The target was a BFN domain-containing protein from Planctomycetota: MVSSVVSSHDMTFGFLTVCTTANVGMFGGYLLVDITGRPLEFHCTAPLRVTRAQEILYGATLQRYLHGEQIGGPLLKATKLTPVAVLTDRELLLHARSHGASPVVAIQETDSQDKEEEFMSLGTFQLRPHEKDMSKIDQLRPHFESLSSSIELAEPFDRIRAAIDEAQNH

The starting antibody Fv, with its heavy chain (HC) and light chain (LC) each numbered sequentially: VH: QVQLQQSGAELVKPGASVKLSCKASGYMLSGSNLYWVKQRPGQGLEWIGEIISFIETANFNEKFKSKATLTVDKSSSTAYMQLSSLTSEDSAVYYCTRDFTRKYWGQGTLVTVSA VL: DIQMTQSPASLSVSVGETVTITCRASENIYFELAWYQQKQGKSPQLLVYAGEKSIDGVPSRFSGSGSGTQYSLKINSLQSEDFGSYYCQHSSFRHATFGGGTKLEIK

This is the structural model for those sequences.
Amino acid sequence: MVSSVVSSHDMTFGFLTVCTTANVGMFGGYLLVDITGRPLEFHCTAPLRVTRAQEILYGATLQRYLHGEQIGGPLLKATKLTPVAVLTDRELLLHARSHGASPVVAIQETDSQDKEEEFMSLGTFQLRPHEKDMSKIDQLRPHFESLSSSIELAEPFDRIRAAIDEAQNH
Amino acid sequence: QVQLQQSGAELVKPGASVKLSCKASGYMLSGSNLYWVKQRPGQGLEWIGEIISFIETANFNEKFKSKATLTVDKSSSTAYMQLSSLTSEDSAVYYCTRDFTRKYWGQGTLVTVSA
Amino acid sequence: DIQMTQSPASLSVSVGETVTITCRASENIYFELAWYQQKQGKSPQLLVYAGEKSIDGVPSRFSGSGSGTQYSLKINSLQSEDFGSYYCQHSSFRHATFGGGTKLEIK
Repeated sequence: MVSSVVSSHDMTFGFLTVCTTANVGMFGGYLLVDITGRPLEFHCTAPLRVTRAQEILYGATLQRYLHGEQIGGPLLKATKLTPVAVLTDRELLLHARSHGASPVVAIQETDSQDKEEEFMSLGTFQLRPHEKDMSKIDQLRPHFESLSSSIELAEPFDRIRAAIDEAQNH
Repeated sequence: QVQLQQSGAELVKPGASVKLSCKASGYMLSGSNLYWVKQRPGQGLEWIGEIISFIETANFNEKFKSKATLTVDKSSSTAYMQLSSLTSEDSAVYYCTRDFTRKYWGQGTLVTVSA
Repeated sequence: DIQMTQSPASLSVSVGETVTITCRASENIYFELAWYQQKQGKSPQLLVYAGEKSIDGVPSRFSGSGSGTQYSLKINSLQSEDFGSYYCQHSSFRHATFGGGTKLEIK
């Protein structure tokens, strides 16, 4: 019998966000890092186009479709890595969850005294998992704590947006 | 827990300069960008610019490009805005706000330019 | 640069009425629009982001909608605490613009 042990050194995390750049449009960006926050992979969508027909056909569901299907789907499928979790600074990107195996968790800064009962707190962040991942959030806490000791959890989202902007202006 | 504490009111003469501060606590200043916003009495909000903390680079509304200078001091977790060549048009409340979620605003700093 | 046109500039209404405030962008802004409320003497407070997503704790009578170049904030059944100023804001990487504002006054 062969068994394998996965150490914390093999853990990866995903950071998923959106970016709009002047004169070009809306993009999705996805950065995978190791436990120390070192970049491993970066993926970006082509510019999204929203047609009038799509506005009519999707109506109130348009943003769910854009974030889940046009951004989340391609980006979560772009890697062979299986991150411990995918973090996002956009709650709408929770709709990407169905396109990958990893938990998807939105982060939001809030006062610790305004905590929602169903969401985990980590420093100044409140972590809102996708509903399919609610039971997993406690298992993930030590991993998020380890990652946050190496990096500021909000910073990768701004780096993704800056990288997208730089790529589009050249 | 996240707080943006701004410096106190300023009464200054035309032609002078003033440096306003915005001290961040409850997060690392390098973790997000900071916006600066102007509001004259009885008027609307105007975006002055932003400082991108991790590379310490500023972007400005063209109207304010020659008026304002944005900097950060990461060691003190404090962002600064210097306003130069003050006129009565610069009399306003100035806000800083955190770019991440934009839920956290400073309390504002009143600048009064009086001859 | 993207220009934001907010209307109306002011509105005098009674408690219990429904109000719609509109922002029009000079080009497609891809839902990168926020709505703020500002009470006199206070900092602005975020109500809605991404055109339609309400911040936790915002009363359900506030709702955002829109796409492309046109976005709206609707306030159903106004309460006395809803009077004040409202602003839309577009932001993209390295750029932001506020609408001109709407003063919502009690009739």

All structures and outcomes here came from computational prediction, and real binding may differ.

## Design 1: LC A50→E/F93→A

LC A50 hydrogen-bonded through its backbone to target Q63. LC F93 rested against target R161, A162 and D165 and made a backbone hydrogen bond with T20. The replacements made for a far worse predicted binder. No reliable pose emerged, possibly because alanine was too small to cover that helix surface, though the new glutamate could also have been responsible.

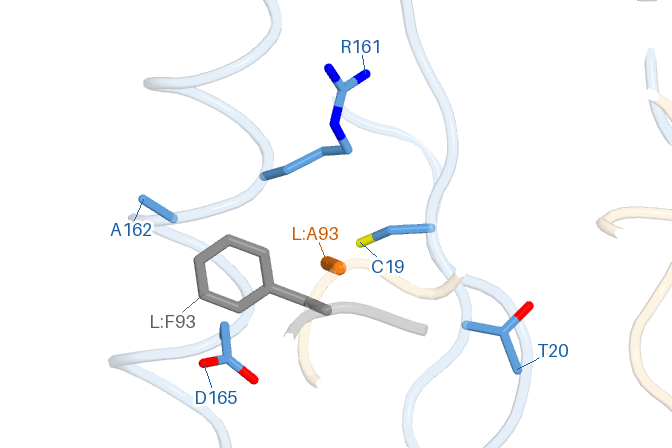
LC F93→A near target T20, R161, A162 and D165, with the old side chain gray, the new one orange and target residues blue. The close-ups each come from a single predicted structure, whose polar contacts are dashed; a bond that most other predictions lack is treated as absent in the text.

## Design 2: LC E52→N/D56→Y

LC E52 hydrogen-bonded to target Q63, while LC D56 sat near the like-charged target E116. The predicted outcome was a loss in binding. Tyrosine packed against E116, but the shorter asparagine only grazed Q63, perhaps costing more than the relief of repulsion gained.

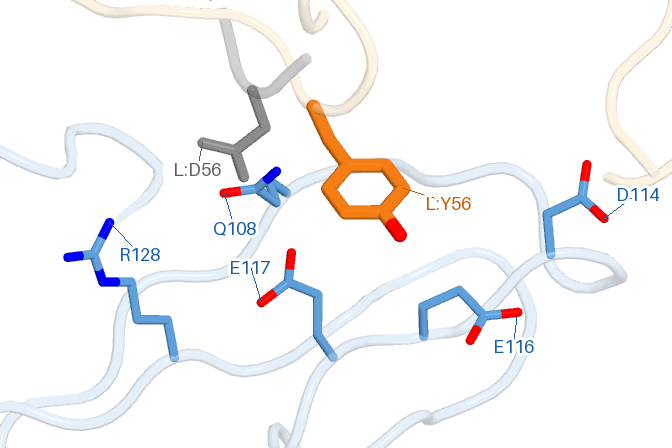
LC D56→Y among target Q108, D114, E116 and R128.

## Design 3: HC Y27→K/LC F93→D

HC Y27 brushed target E109, and LC F93 lay against the helix bearing target D165. This binder was predicted to fall far short of the baseline. Its position on the target was uncertain, but aspartate would plausibly have both removed hydrophobic packing and repelled D165.

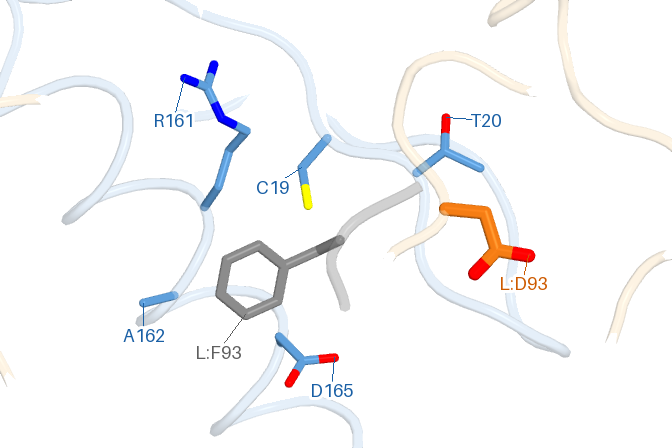
LC F93→D, overlaid on the earlier pose, near target T20, R161 and D165.

## Design 4: HC G31→S/LC F93→L

HC G31 lightly touched target E152, A154, E155 and D158, while LC F93 linked target T20 to the helix. The replacements left the complex's modelled stability about unchanged, and neither was kept. Serine met E152. Leucine preserved the T20 backbone bond and packed against target C19, R161 and D165, suggesting that an aromatic ring was not essential.

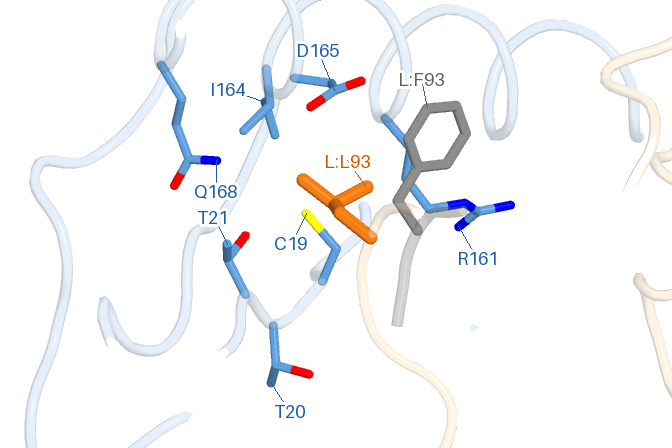
LC F93→L beside target C19, T20, R161 and D165.

## Design 5: HC G31→K/R98→K

HC G31 skirted the acidic patch around target E152, and HC R98 formed a salt bridge with target E109. Given both lysines, the binder was expected to bind far worse. The bridge survived and HC K31 reached E152, although LC E32 lost its hold on target T20. These contacts did not readily explain so large a drop.

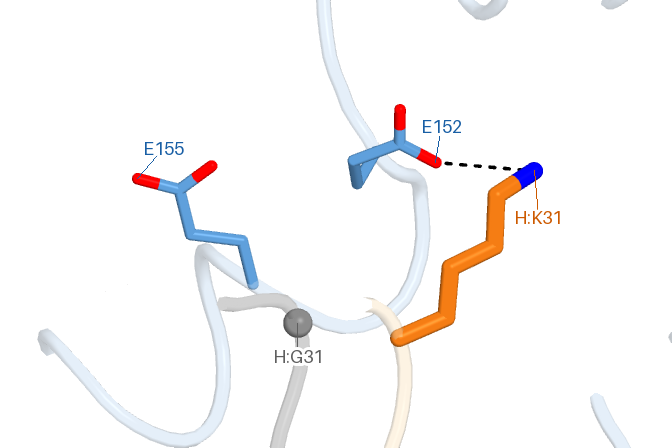
HC G31→K next to target E152 and E155.

## Design 6: HC G31→Q/LC E52→T

HC G31 barely met the target near E152, whereas LC E52 hydrogen-bonded to target Q63. After these replacements, predicted binding was far looser, with no dependable pose. HC 31 may have had room for serine but not for longer side chains, although shortening LC 52 was another candidate cause.

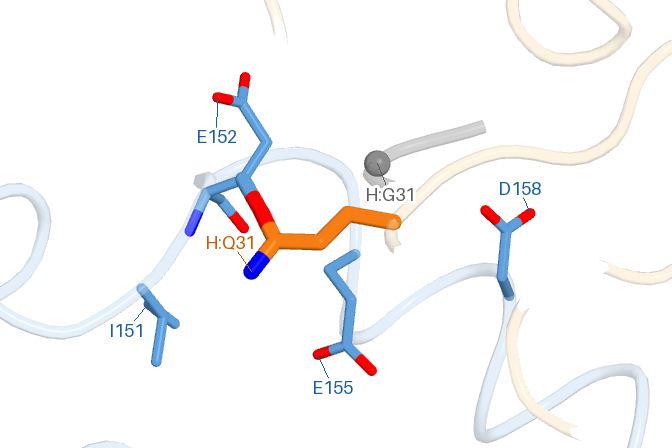
HC G31→Q near target E152, E155 and D158.

## Design 7: LC F31→Y/Y49→T

LC F31 packed against target L62, Q63 and L66, and framework residue LC Y49 grazed target E91. The pair made for a worse predicted binder. Tyrosine kept only Q63, threonine made no lasting contact, and LC A50 and E52 lost their hydrogen bonds to Q63. The added hydroxyl may have suited the leucine-lined patch poorly.

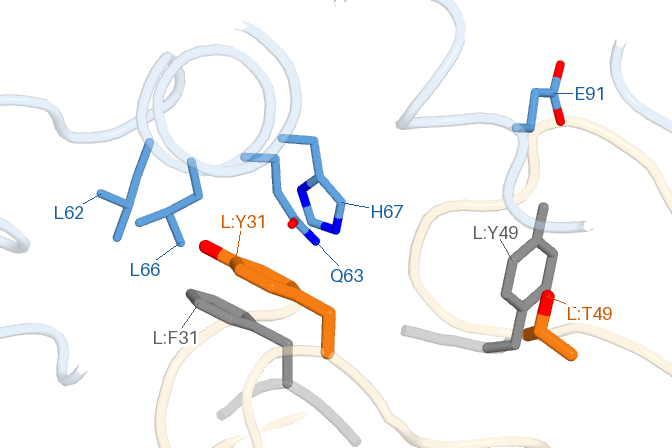
LC F31→Y/Y49→T with target L62, Q63, L66 and E91.

## Design 8: HC R98→Q/LC E32→L

HC R98 was salt-bridged to target E109, and LC E32 to target R90, with a hydrogen bond to T20 besides. The outcome was a large loss in predicted binding, and the model found no convincing pose. Neutral side chains could sustain neither salt bridge, a likely cause, though their separate costs remained unknown.

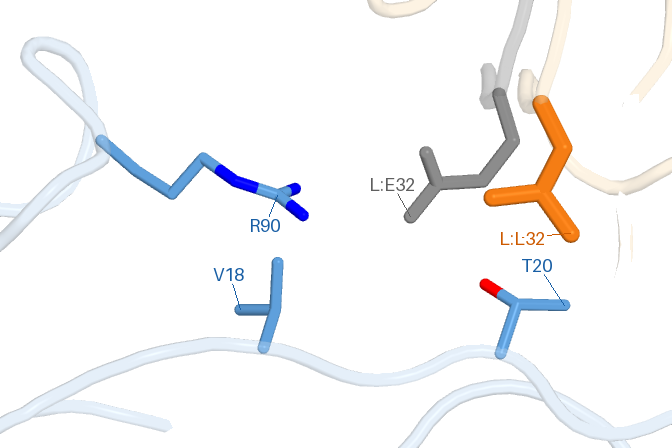
LC E32→L, overlaid on the earlier pose, beside target V18, T20 and R90.

## Design 9: LC A50→H/F93→H

LC A50's backbone bonded to target Q63, and LC F93's to target T20. The binder with both histidines underperformed the baseline in the prediction. LC H50 hydrogen-bonded to target R90 and LC H93 to target D165, but the T20 backbone bond disappeared. New polar contacts apparently did not make up for what was displaced.

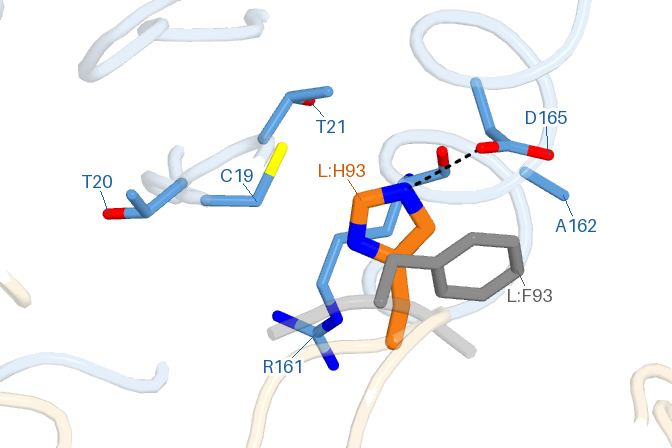
LC F93→H near target C19, T20, R161 and D165.

## Design 10: HC N33→P/LC F31→Y

HC N33 just reached target D158, while LC F31 covered target L62, Q63 and L66. The replacements strongly destabilized the modelled complex, leaving no trustworthy pose. Proline may have distorted the HC loop, adding to any penalty from the tyrosine shared with design 7.

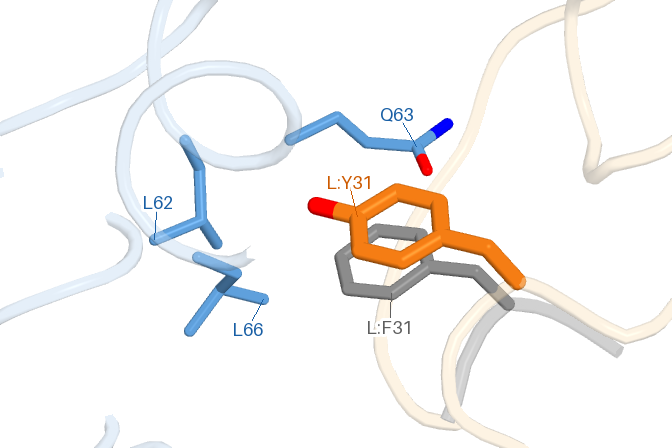
LC F31→Y facing target L62, Q63 and L66.

## Design 11: LC F31→L/F93→L

LC F31 lay against target L62, Q63 and L66, and LC F93 against target R161, A162 and D165. Given both leucines, the binder was expected to bind better, and it became the baseline.

LC L31 touched only Q63. LC L93 packed against target C19, R161 and D165 and retained the T20 backbone bond. Elsewhere, LC E27 gained contact with target A22, and HC N33 with target D158. Smaller hydrophobic side chains may have let the loops settle more comfortably. Design 4 hinted that LC 31 mattered, but neither leucine was tested alone.

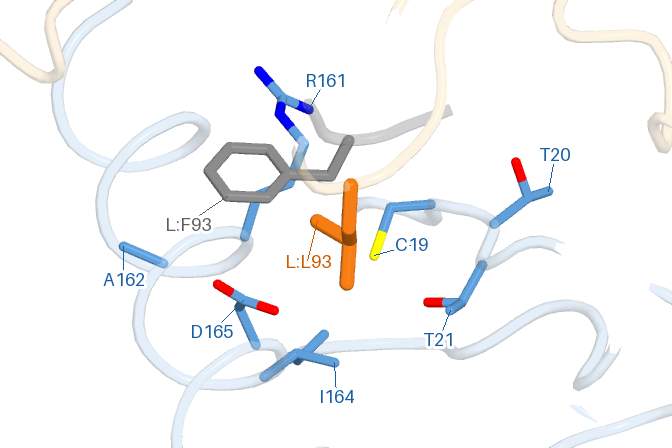
LC F93→L against target C19, T20, R161 and D165.

## Design 12: LC E27→Q/N28→T

LC E27 packed against target A22 and hydrogen-bonded to the N23 backbone, while LC N28 skimmed target V50 and E55. After the replacements, predicted binding was looser. Glutamine kept those contacts and added a hydrogen bond to N23, threonine grazed E55, and LC D56 lost its packing against target T110. The contacts offered no clear explanation.

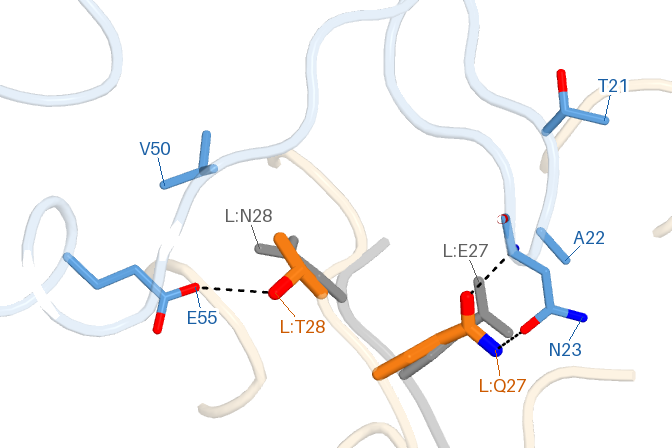
LC E27→Q/N28→T near target A22, N23, V50 and E55.

## Design 13: LC Y30→N/R94→G

LC Y30 spread across target T20, G25, M26 and V50, and LC R94 formed a salt bridge with target D165. The replacements made for a far worse predicted binder with no reliable pose. Losing a broad aromatic surface together with a charge pair probably removed too much support.

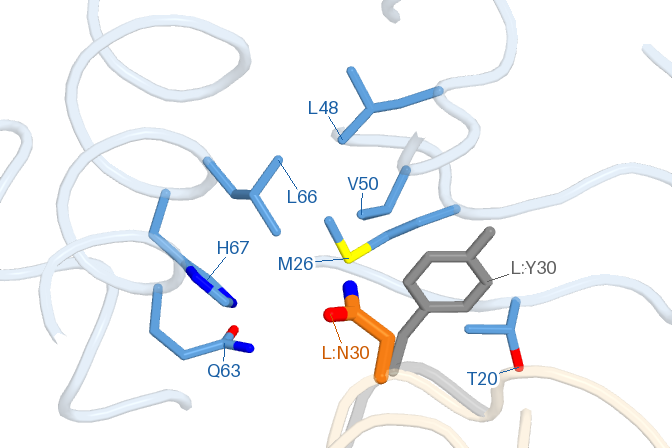
LC Y30→N, overlaid on the earlier pose, near target T20, M26 and V50.

## Design 14: HC I52→Y/T57→K

Neither HC I52 nor HC T57 had a consistent target contact. The outcome was an improvement in predicted binding, and both replacements joined the baseline.

Tyrosine packed against target A162, lysine formed salt bridges with target D165 and E166, and LC L93 gained contact with target I164. The longer side chains seemed to reach unused helix surface, with a ring covering the small alanine and a positive charge matching the acidic residues.

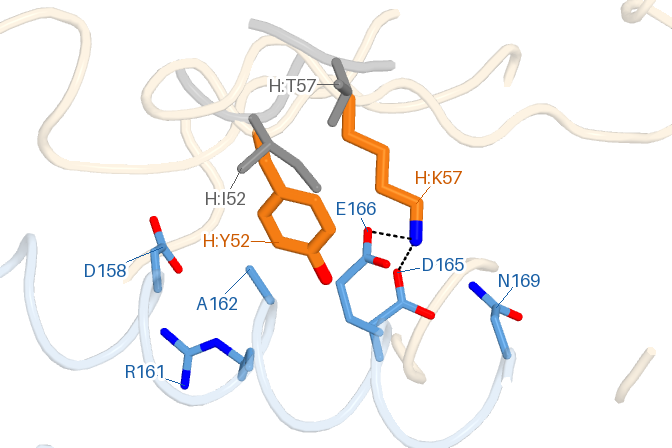
HC I52→Y/T57→K along target A162, D165 and E166.

## Design 15: HC F100→L/LC Y49→A

HC F100 packed against target D89, E109, F125, A154 and F157, and LC Y49 now hydrogen-bonded to target Q108. The binder with these replacements was predicted to outbind the baseline, and took its place.

Leucine merely brushed target R90, and alanine had no stable contact. Elsewhere, HC Q1 and V2 engaged target S112 and T124, and LC E52 bonded to the target E91 backbone, while LC K53 lost its E91 salt bridge. Removing bulk may have allowed the antibody to reseat, but the local contacts did not explain the gain.

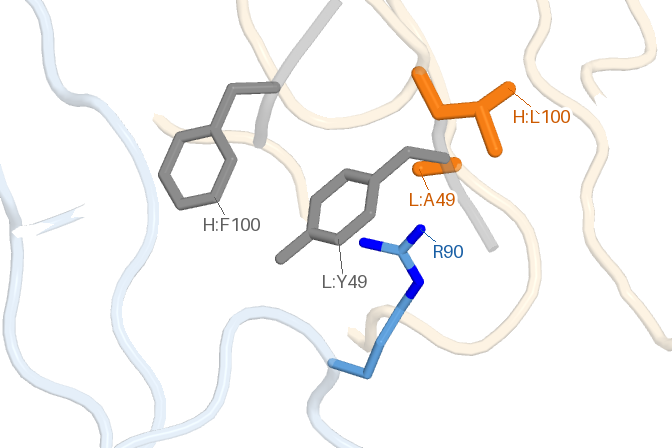
HC F100→L/LC Y49→A near target R90, with the old binder overlaid on the new pose.

## Design 16: HC M28→L/LC G51→I

HC M28 packed against target E152, and LC G51 lightly touched target E91 and L92. The replacements greatly destabilized the modelled complex. Leucine barely reached E152, isoleucine found no steady partner, and neighboring LC E52 lost its E91 backbone bond. A branched side chain may have disrupted a turn that relied on glycine's flexibility.

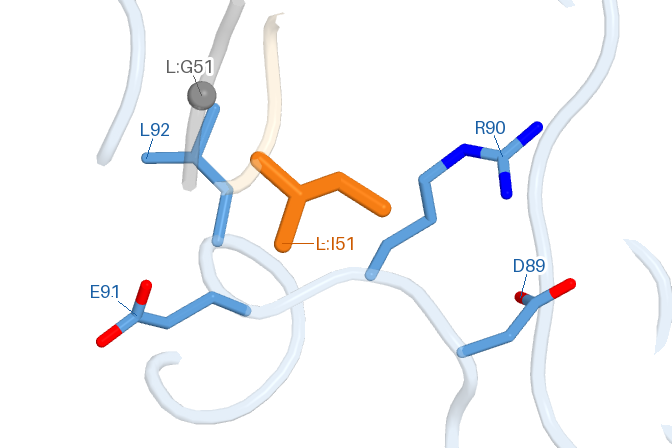
LC G51→I near target D89, R90, E91 and L92.

## What the predictions favored

Design 15 was the best overall, with a confidently modelled interface and far better predicted binding than the start. It carried HC I52→Y/T57→K/F100→L and LC F31→L/Y49→A/F93→L.

Its sequence: VH: QVQLQQSGAELVKPGASVKLSCKASGYMLSGSNLYWVKQRPGQGLEWIGEIYSFIEKANFNEKFKSKATLTVDKSSSTAYMQLSSLTSEDSAVYYCTRDLTRKYWGQGTLVTVSA VL: DIQMTQSPASLSVSVGETVTITCRASENIYLELAWYQQKQGKSPQLLVAAGEKSIDGVPSRFSGSGSGTQYSLKINSLQSEDFGSYYCQHSSLRHATFGGGTKLEIK

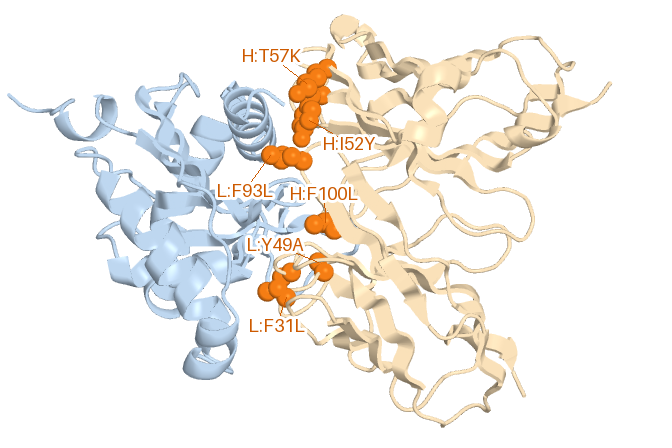
The final complex, with the target pale blue, the binder pale orange and side chains differing from the start as orange spheres.

Replacements always came in pairs, so individual preferences remained inferences. Along the target helix from R159 to E166, the predictions favored aromatics at HC 52 and 54, positive charges at HC 57 and LC 94, and a hydrophobic residue such as leucine at LC 93, with its backbone bonded to target T20. They also favored keeping HC R98 opposite target E109, LC E32 opposite target R90, and the LC Y30 ring over target M26 and V50.

More bulk was not always preferred: the best design had leucine at LC 31 and HC 100, alanine at LC 49 and glycine at LC 51. The predictions argued against tiny or polar residues at LC 93, tyrosine at LC 31, long side chains at HC 31, proline at HC 33, and giving up the charge pairs with target E109, R90 and D165.